# Side-chain substitutions in a minibinder against a YCII-related domain-containing protein

The binder covers a mostly helical surface of its target, a YCII-related domain-containing protein. Small side chains and an asparagine occupy this patch, together with several charged residues. The 68-residue minibinder meets it with two helices.

Target sequence: MRYVLHAYDYTDEQALDRRLAVRPNHFDGARQLKAAGHFILGGALLDPDGKMIGSMMLLDFDSEEQLNNWLQTEVYVTGKVWERVDIKPFKQADI

Starting binder: SLEELRSRLRDSERAVRALRKWLREAEESPDAGSPKGRRDVRLLRIALRTARGNVARLRREVAEAESR

Structure prediction before any mutation:
Amino acid sequence: MRYVLHAYDYTDEQALDRRLAVRPNHFDGARQLKAAGHFILGGALLDPDGKMIGSMMLLDFDSEEQLNNWLQTEVYVTGKVWERVDIKPFKQADI
Amino acid sequence: SLEELRSRLRDSERAVRALRKWLREAEESPDAGSPKGRRDVRLLRIALRTARGNVARLRREVAEAESR
Repeated sequence: MRYVLHAYDYTDEQALDRRLAVRPNHFDGARQLKAAGHFILGGALLDPDGKMIGSMMLLDFDSEEQLNNWLQTEVYVTGKVWERVDIKPFKQADI
Repeated sequence: SLEELRSRLRDSERAVRALRKWLREAEESPDAGSPKGRRDVRLLRIALRTARGNVARLRREVAEAESR
């Protein structure tokens, strides 16, 4: 099942510093997801000035349980980068 | 490449140091005993464990690449 994730970063003065500090660990996690066939694409959401303020990820998991187990260990969750995460099942248009 | 692995290792080591600092600050916060403070400490401990695991893995990968 495909899932689209939208994440919204914390807005305190240190939020971007936390994101940048753990970003290498987030990328290592994404590489592992990709190797396992769970990562399709993703990236940072930007404000008009190009500042990172969130994330979007398109994921493919066998179940919602598998997705939730991954989310519990995601370093942007555990490292206080993402304040809120919204996840929806996703159907790609056939074009 | 070996240089890309070394760069990722350095970045991961910096992440461990940053997470250790933030965990210490959260533990020493006046609000550490509150529900939010306890959650913050719990989450940062998980993040630190993840970051340390990444360092250990990258150190092995660098050592293996250097021995080839």

None of these binders has been made or assayed, so structures and outcomes alike are computed. Each variant derives from the baseline, the best design so far, and its substitutions carry forward only where stated.

## Ser7 to Gln

Ser7 to Gln is predicted to be a neutral change. Neither side chain at this helix 1 position makes a lasting contact with the target, which probably explains the tolerance.

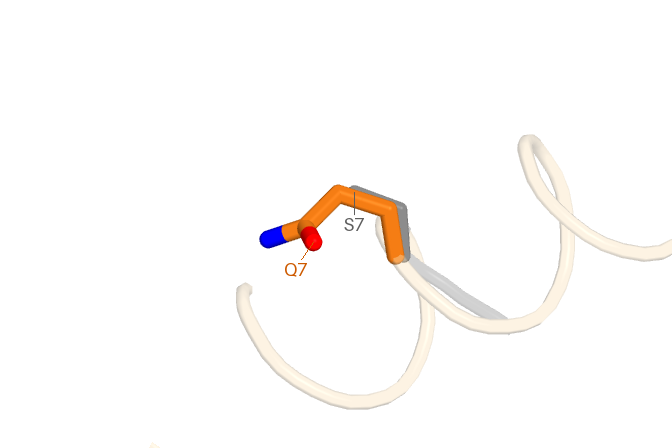
Ser7 to Gln, with the old side chain gray and the new one orange; target residues, blue elsewhere, are too distant to be drawn. In every panel, a dashed line is a polar contact in that particular model; the text counts only contacts that most of the models share.

## Ala15 to Tyr

The Ala15 to Tyr variant's predicted grip on the target is far looser than before. Ala15, on helix 1, grazes target Ala21 and Asn25, whereas the variant has no reliable bound arrangement. The space is probably too tight for a ring.

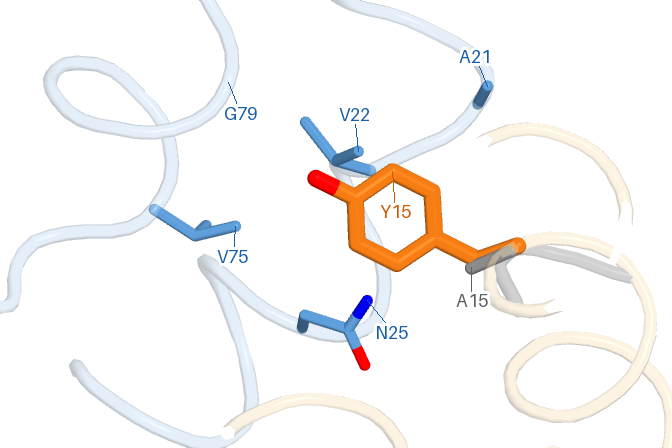
Ala15 to Tyr, overlaid on the earlier pose, with target Ala21, Val22, Asn25, Val75 and Gly79.

## Arg8 to Lys

With Arg8 to Lys, predicted binding deteriorates sharply. Arg8, on helix 1, forms a salt bridge with target Asp28 and lies against target Arg31 despite their like charges. Lysine keeps the charge, yet the binder's placement becomes uncertain, suggesting that arginine's reach or flat guanidinium group matters.

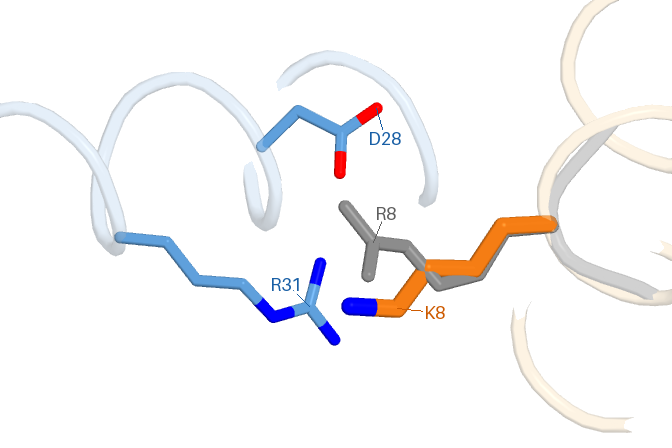
Arg8 to Lys, overlaid on the earlier pose, with target Asp28 and Arg31.

## Ala51 to Tyr

Ala51 to Tyr greatly weakens the modelled interaction. Ala51, on helix 2, just reaches target Asn25, and with tyrosine no convincing complex emerges. The large ring probably crowds this part of the target.

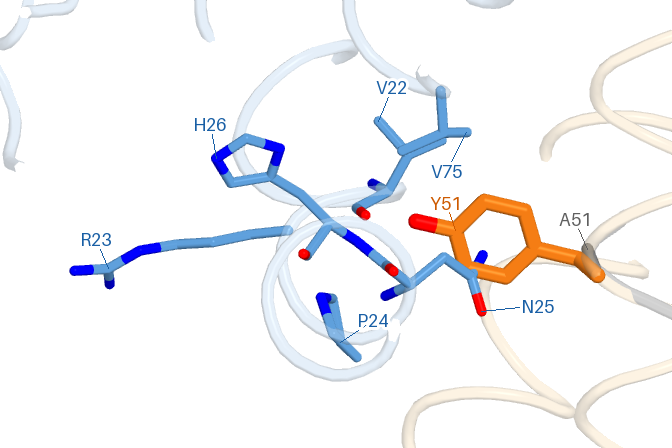
Ala51 to Tyr, overlaid on the earlier pose, with target Val22 through His26 and Val75.

## Ala15 to Phe

Ala15 to Phe is predicted to give a much worse binder. Alanine's slight contact with target Ala21 and Asn25 again gives way to an uncertain placement. Phenylalanine lacks tyrosine's hydroxyl, so their shared bulk is the likely cause.

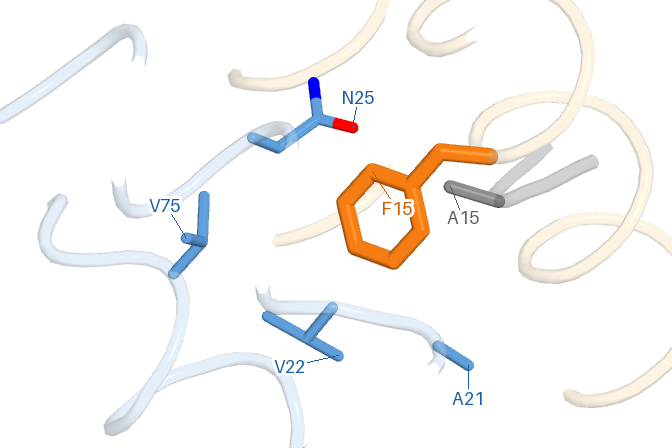
Ala15 to Phe, with target Ala21, Val22, Asn25 and Val75.

## Trp22 to Tyr and Ala51 to Val

With Trp22 to Tyr and Ala51 to Val, the computed grip is tighter than before. On helix 1, Trp22 covers target Asp17, Arg18 and Ala21, while the smaller tyrosine rests on Arg18 alone. Val51 packs against target Asn25, plausibly filling a gap too small for tyrosine.

Elsewhere, binder Ser12 gains a hydrogen bond to target Asn25, binder Leu44 meets target Gly79, and binder Thr50 meets target Val75, while binder Arg8 loses its packing against target Arg31. This comparison cannot divide the credit between the substitutions. Both enter the baseline.

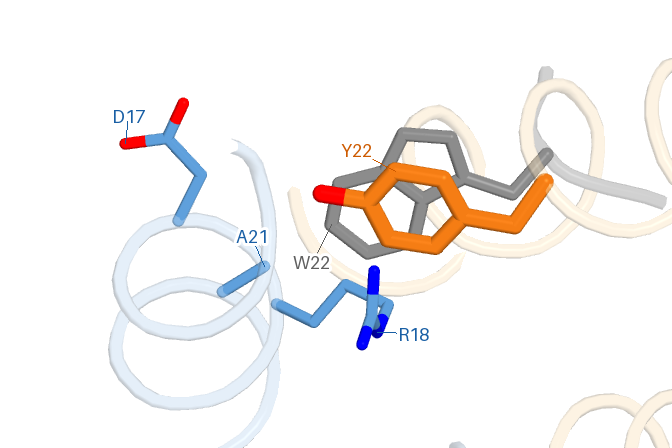
Trp22 to Tyr, with target Asp17, Arg18 and Ala21.

## Leu43 to Lys

Expected binding falls steeply with Leu43 to Lys. Leu43, on helix 2, sits against target Thr78, whereas the variant cannot be placed with confidence. Lysine probably disrupts nonpolar packing by bringing in a charge that is costly to shield from water.

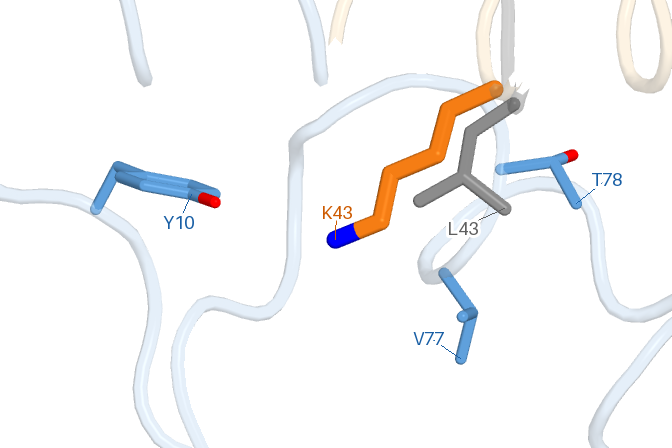
Leu43 to Lys, with target Tyr10, Val77 and Thr78.

## Ala15 to Ser

Ala15 to Ser strengthens the predicted interaction. Where alanine only brushes the target, serine forms hydrogen bonds to the backbone of target Ala21 and to target Asn25. Its hydroxyl appears small enough to reach polar partners in a space that excludes rings. Ser15 joins the baseline.

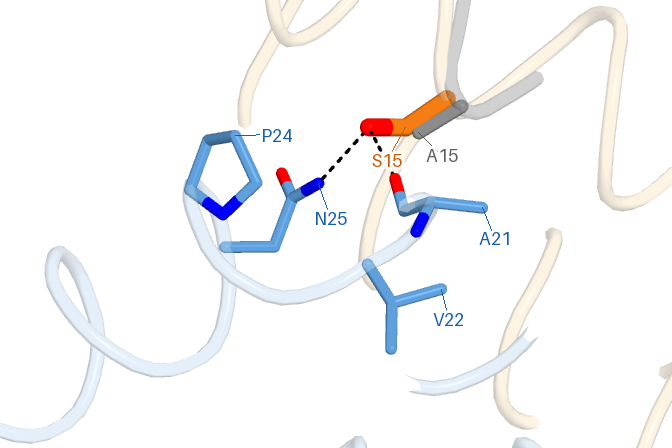
Ala15 to Ser, with target Ala21, Val22, Pro24 and Asn25.

## Tyr22 to Gln

Tyr22 to Gln is expected to make a worse binder. Tyrosine's packing against target Arg18 is replaced by glancing contacts with target Arg18, Ala21 and Gly79, and binder Leu44 no longer rests on Gly79. A flexible amide probably supports the arginine less well than an aromatic face does.

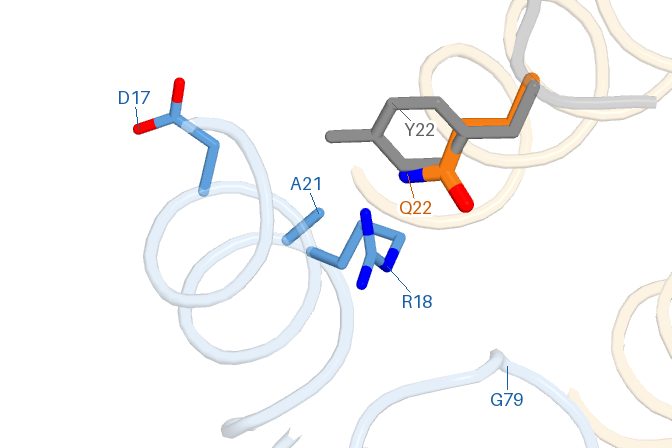
Tyr22 to Gln, with target Asp17, Arg18, Ala21 and Gly79.

## Asp11 to Val

The Asp11 to Val variant's modelled hold is looser than the baseline's. Both side chains pack from helix 1 against target Pro24, so the contacts do not explain the loss.

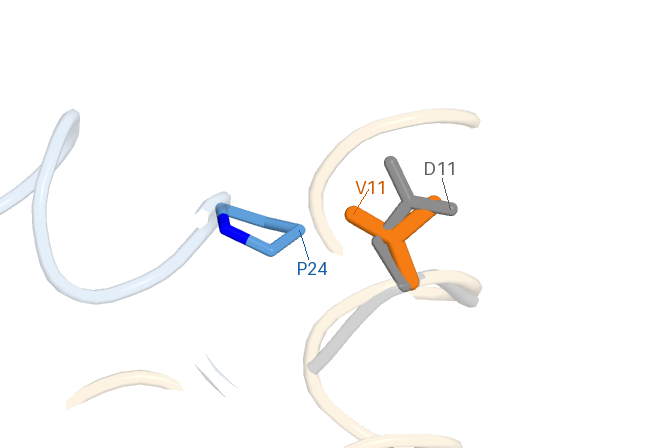
Asp11 to Val, with target Pro24.

## Ala47 to Ser

For Ala47 to Ser, computed binding deteriorates. This helix 2 residue keeps its packing against target Thr78 and adds a hydrogen bond to it. The new bond may not repay the cost of taking a hydroxyl out of water and fitting it into a snug site.

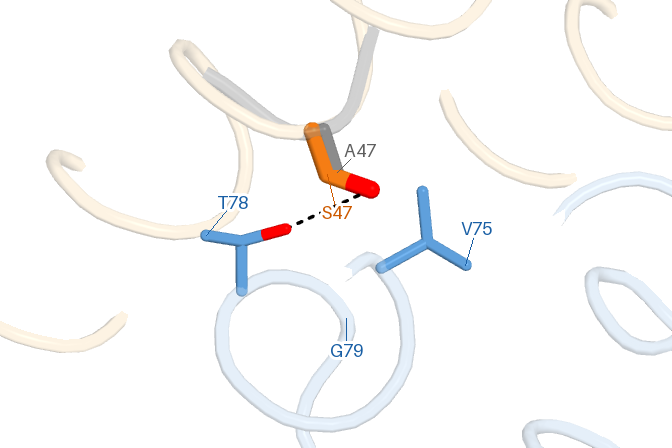
Ala47 to Ser, with target Val75, Thr78 and Gly79.

## Tyr22 to Trp

The reversion Tyr22 to Trp weakens the predicted interaction. Tryptophan retains the contact with target Arg18 and regains target Asp17 and Ala21, so broader contact is no guide here. This variant isolates a benefit of tyrosine alongside binder Ser15 and Val51, although its cause is unclear.

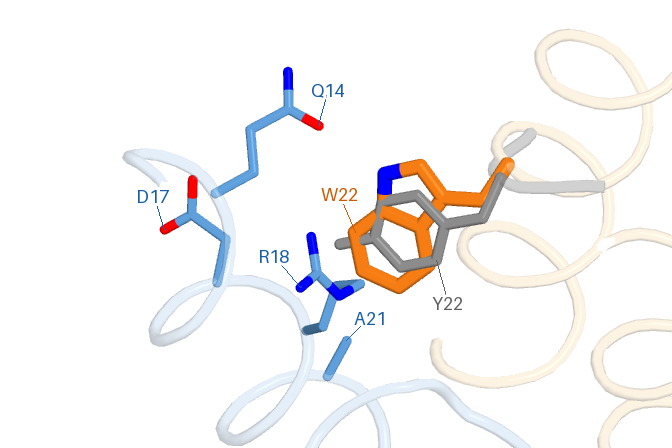
Tyr22 to Trp, with target Gln14, Asp17, Arg18 and Ala21.

## Asp11 to Leu and Asn54 to Pro

Asp11 to Leu with Asn54 to Pro is predicted to yield a far worse binder. In the baseline, Asp11 touches target Pro24 and Asn54 hydrogen-bonds to target Asn25; the variant has no dependable binding mode. Proline removes the side-chain amide and may distort helix 2, but its effect cannot be separated from leucine's.

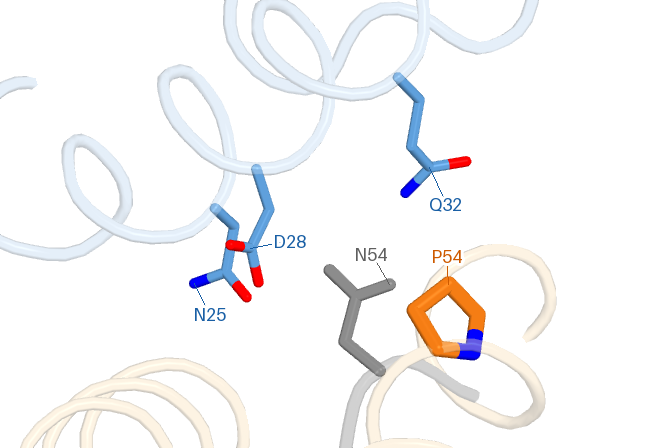
Asn54 to Pro, overlaid on the earlier pose, with target Asn25, Asp28 and Gln32.

## Asp11 to Glu and Ala47 to Met

With Asp11 to Glu and Ala47 to Met, the expected grip is much looser. The original residues lie against target Pro24 and Thr78, respectively, and the variant's position is unresolved. Methionine may overfill alanine's site, though the longer acid could also contribute.

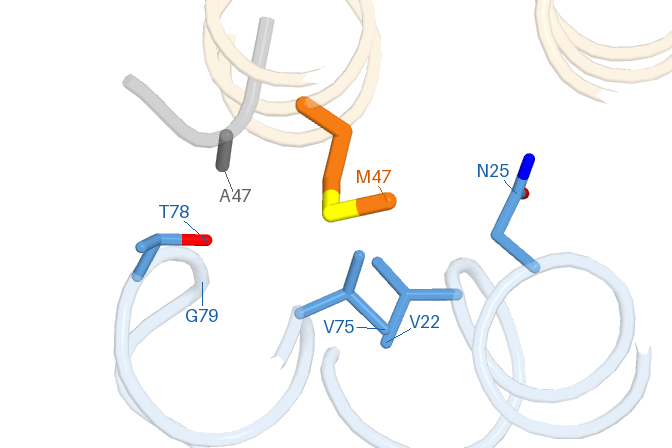
Ala47 to Met, with target Val22, Asn25, Val75, Thr78 and Gly79.

## Asp11 to Tyr and Arg57 to Asn

Predicted binding deteriorates greatly with Asp11 to Tyr and Arg57 to Asn. Tyrosine preserves the packing against target Pro24, but the short, neutral Asn57 on helix 2 loses arginine's salt bridge to target Asp28. That loss is a plausible cause, although valine alone is already unfavorable at position 11.

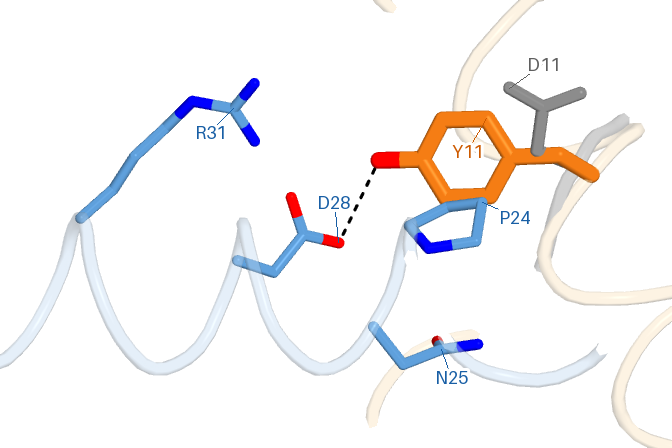
Asp11 to Tyr, with target Pro24, Asn25, Asp28 and Arg31.

## Leu43 to Phe and Leu58 to Phe

Together, Leu43 to Phe and Leu58 to Phe severely weaken the computed interaction. Position 43 still meets target Thr78. Position 58 on helix 2, previously without a stable contact, now presses on target Asp28, which loses its salt bridge with binder Arg8. Trading an ion pair for a ring beside a carboxylate may be costly, but neither substitution is examined alone.

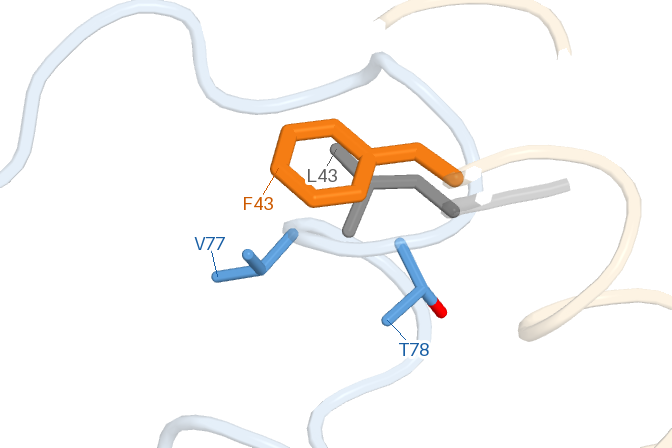
Leu43 to Phe, with target Val77 and Thr78.

## Ala47 to Tyr

Ala47 to Tyr is modelled as a much worse binder. Beyond alanine's contact with target Thr78, tyrosine reaches target Val22, Asn25, Val75 and Gly79 and hydrogen-bonds to Asn25. Binder Ile46 also gains packing against target Thr73, and binder Asn54 a hydrogen bond to target Gln32.

Helix 1, however, loses the Asp11 contact with target Pro24, the Ser12 bond to target Asn25 and the Ser15 bond to the backbone of target Ala21. The ring probably wedges that helix away.

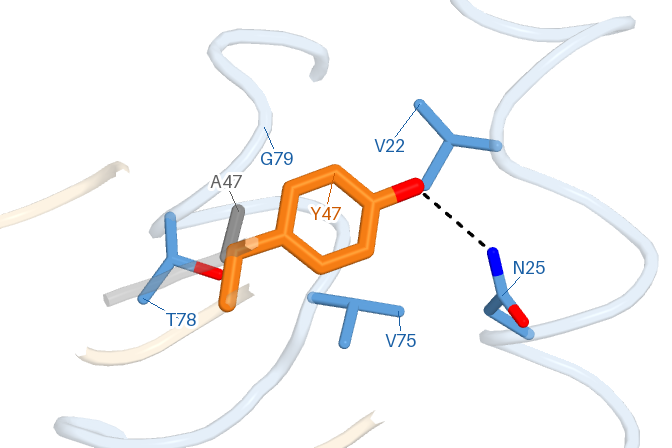
Ala47 to Tyr, with target Val22, Asn25, Val75, Thr78 and Gly79.

## Leu44 to Phe

The Leu44 to Phe variant's predicted grip is tighter than before. Both side chains pack from helix 2 against target Gly79 and Lys80, so the partners alone do not explain the gain. A flat ring may better cover the backbone that glycine leaves exposed. Phe44 is retained.

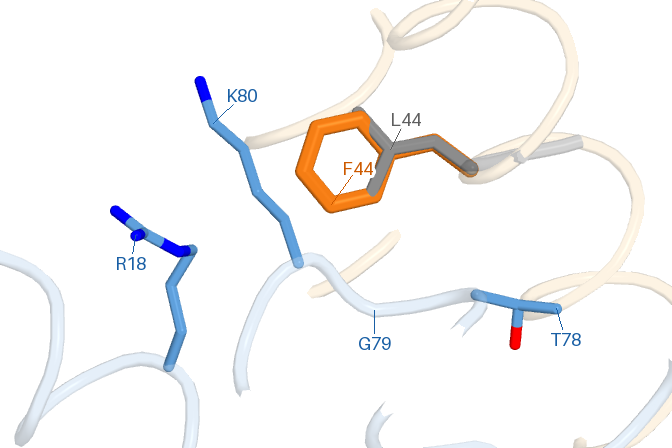
Leu44 to Phe, with target Arg18, Thr78, Gly79 and Lys80.

## The resulting design

The best design combines Ala15 to Ser, Trp22 to Tyr, Leu44 to Phe and Ala51 to Val. It is predicted to bind far better than the starting binder, with a confidently modelled interface.

Final binder: SLEELRSRLRDSERSVRALRKYLREAEESPDAGSPKGRRDVRLFRIALRTVRGNVARLRREVAEAESR

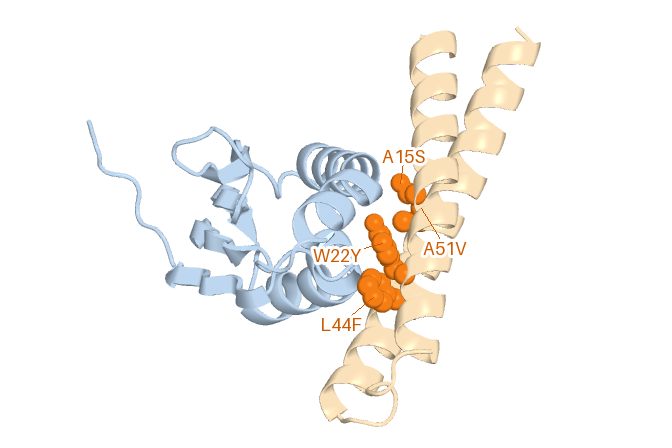
The final complex, with the target pale blue, the binder pale orange and the side chains that differ from the start as orange spheres.

## What the predictions favor

Around target Asn25, the predictions favor compact hydrogen-bonding side chains, supplied by binder Ser12, Ser15 and Asn54, with Val51 packing alongside. Along target Val75 to Lys80, they favor the largely nonpolar face of binder Leu43, Phe44, Ile46, Ala47 and Thr50. Rings suit binder position 44 and position 22, where tyrosine is preferred against target Arg18. Nearby, binder Leu19 covers target Val22.

Salt bridges join binder Arg57 to target Asp28 and binder Asp40 to target Lys80. Binder Asp11 is best kept against target Pro24. Arginine is likewise preferred at binder position 8, although in the final model it packs against target Arg31 without its earlier salt bridge.

The predictions disfavor rings at binder positions 15, 47 and 51, lysine at 8 or 43, glutamine at 22 and even a small hydroxyl at 47. On this surface, added contacts appear to help only when both binder helices can remain seated.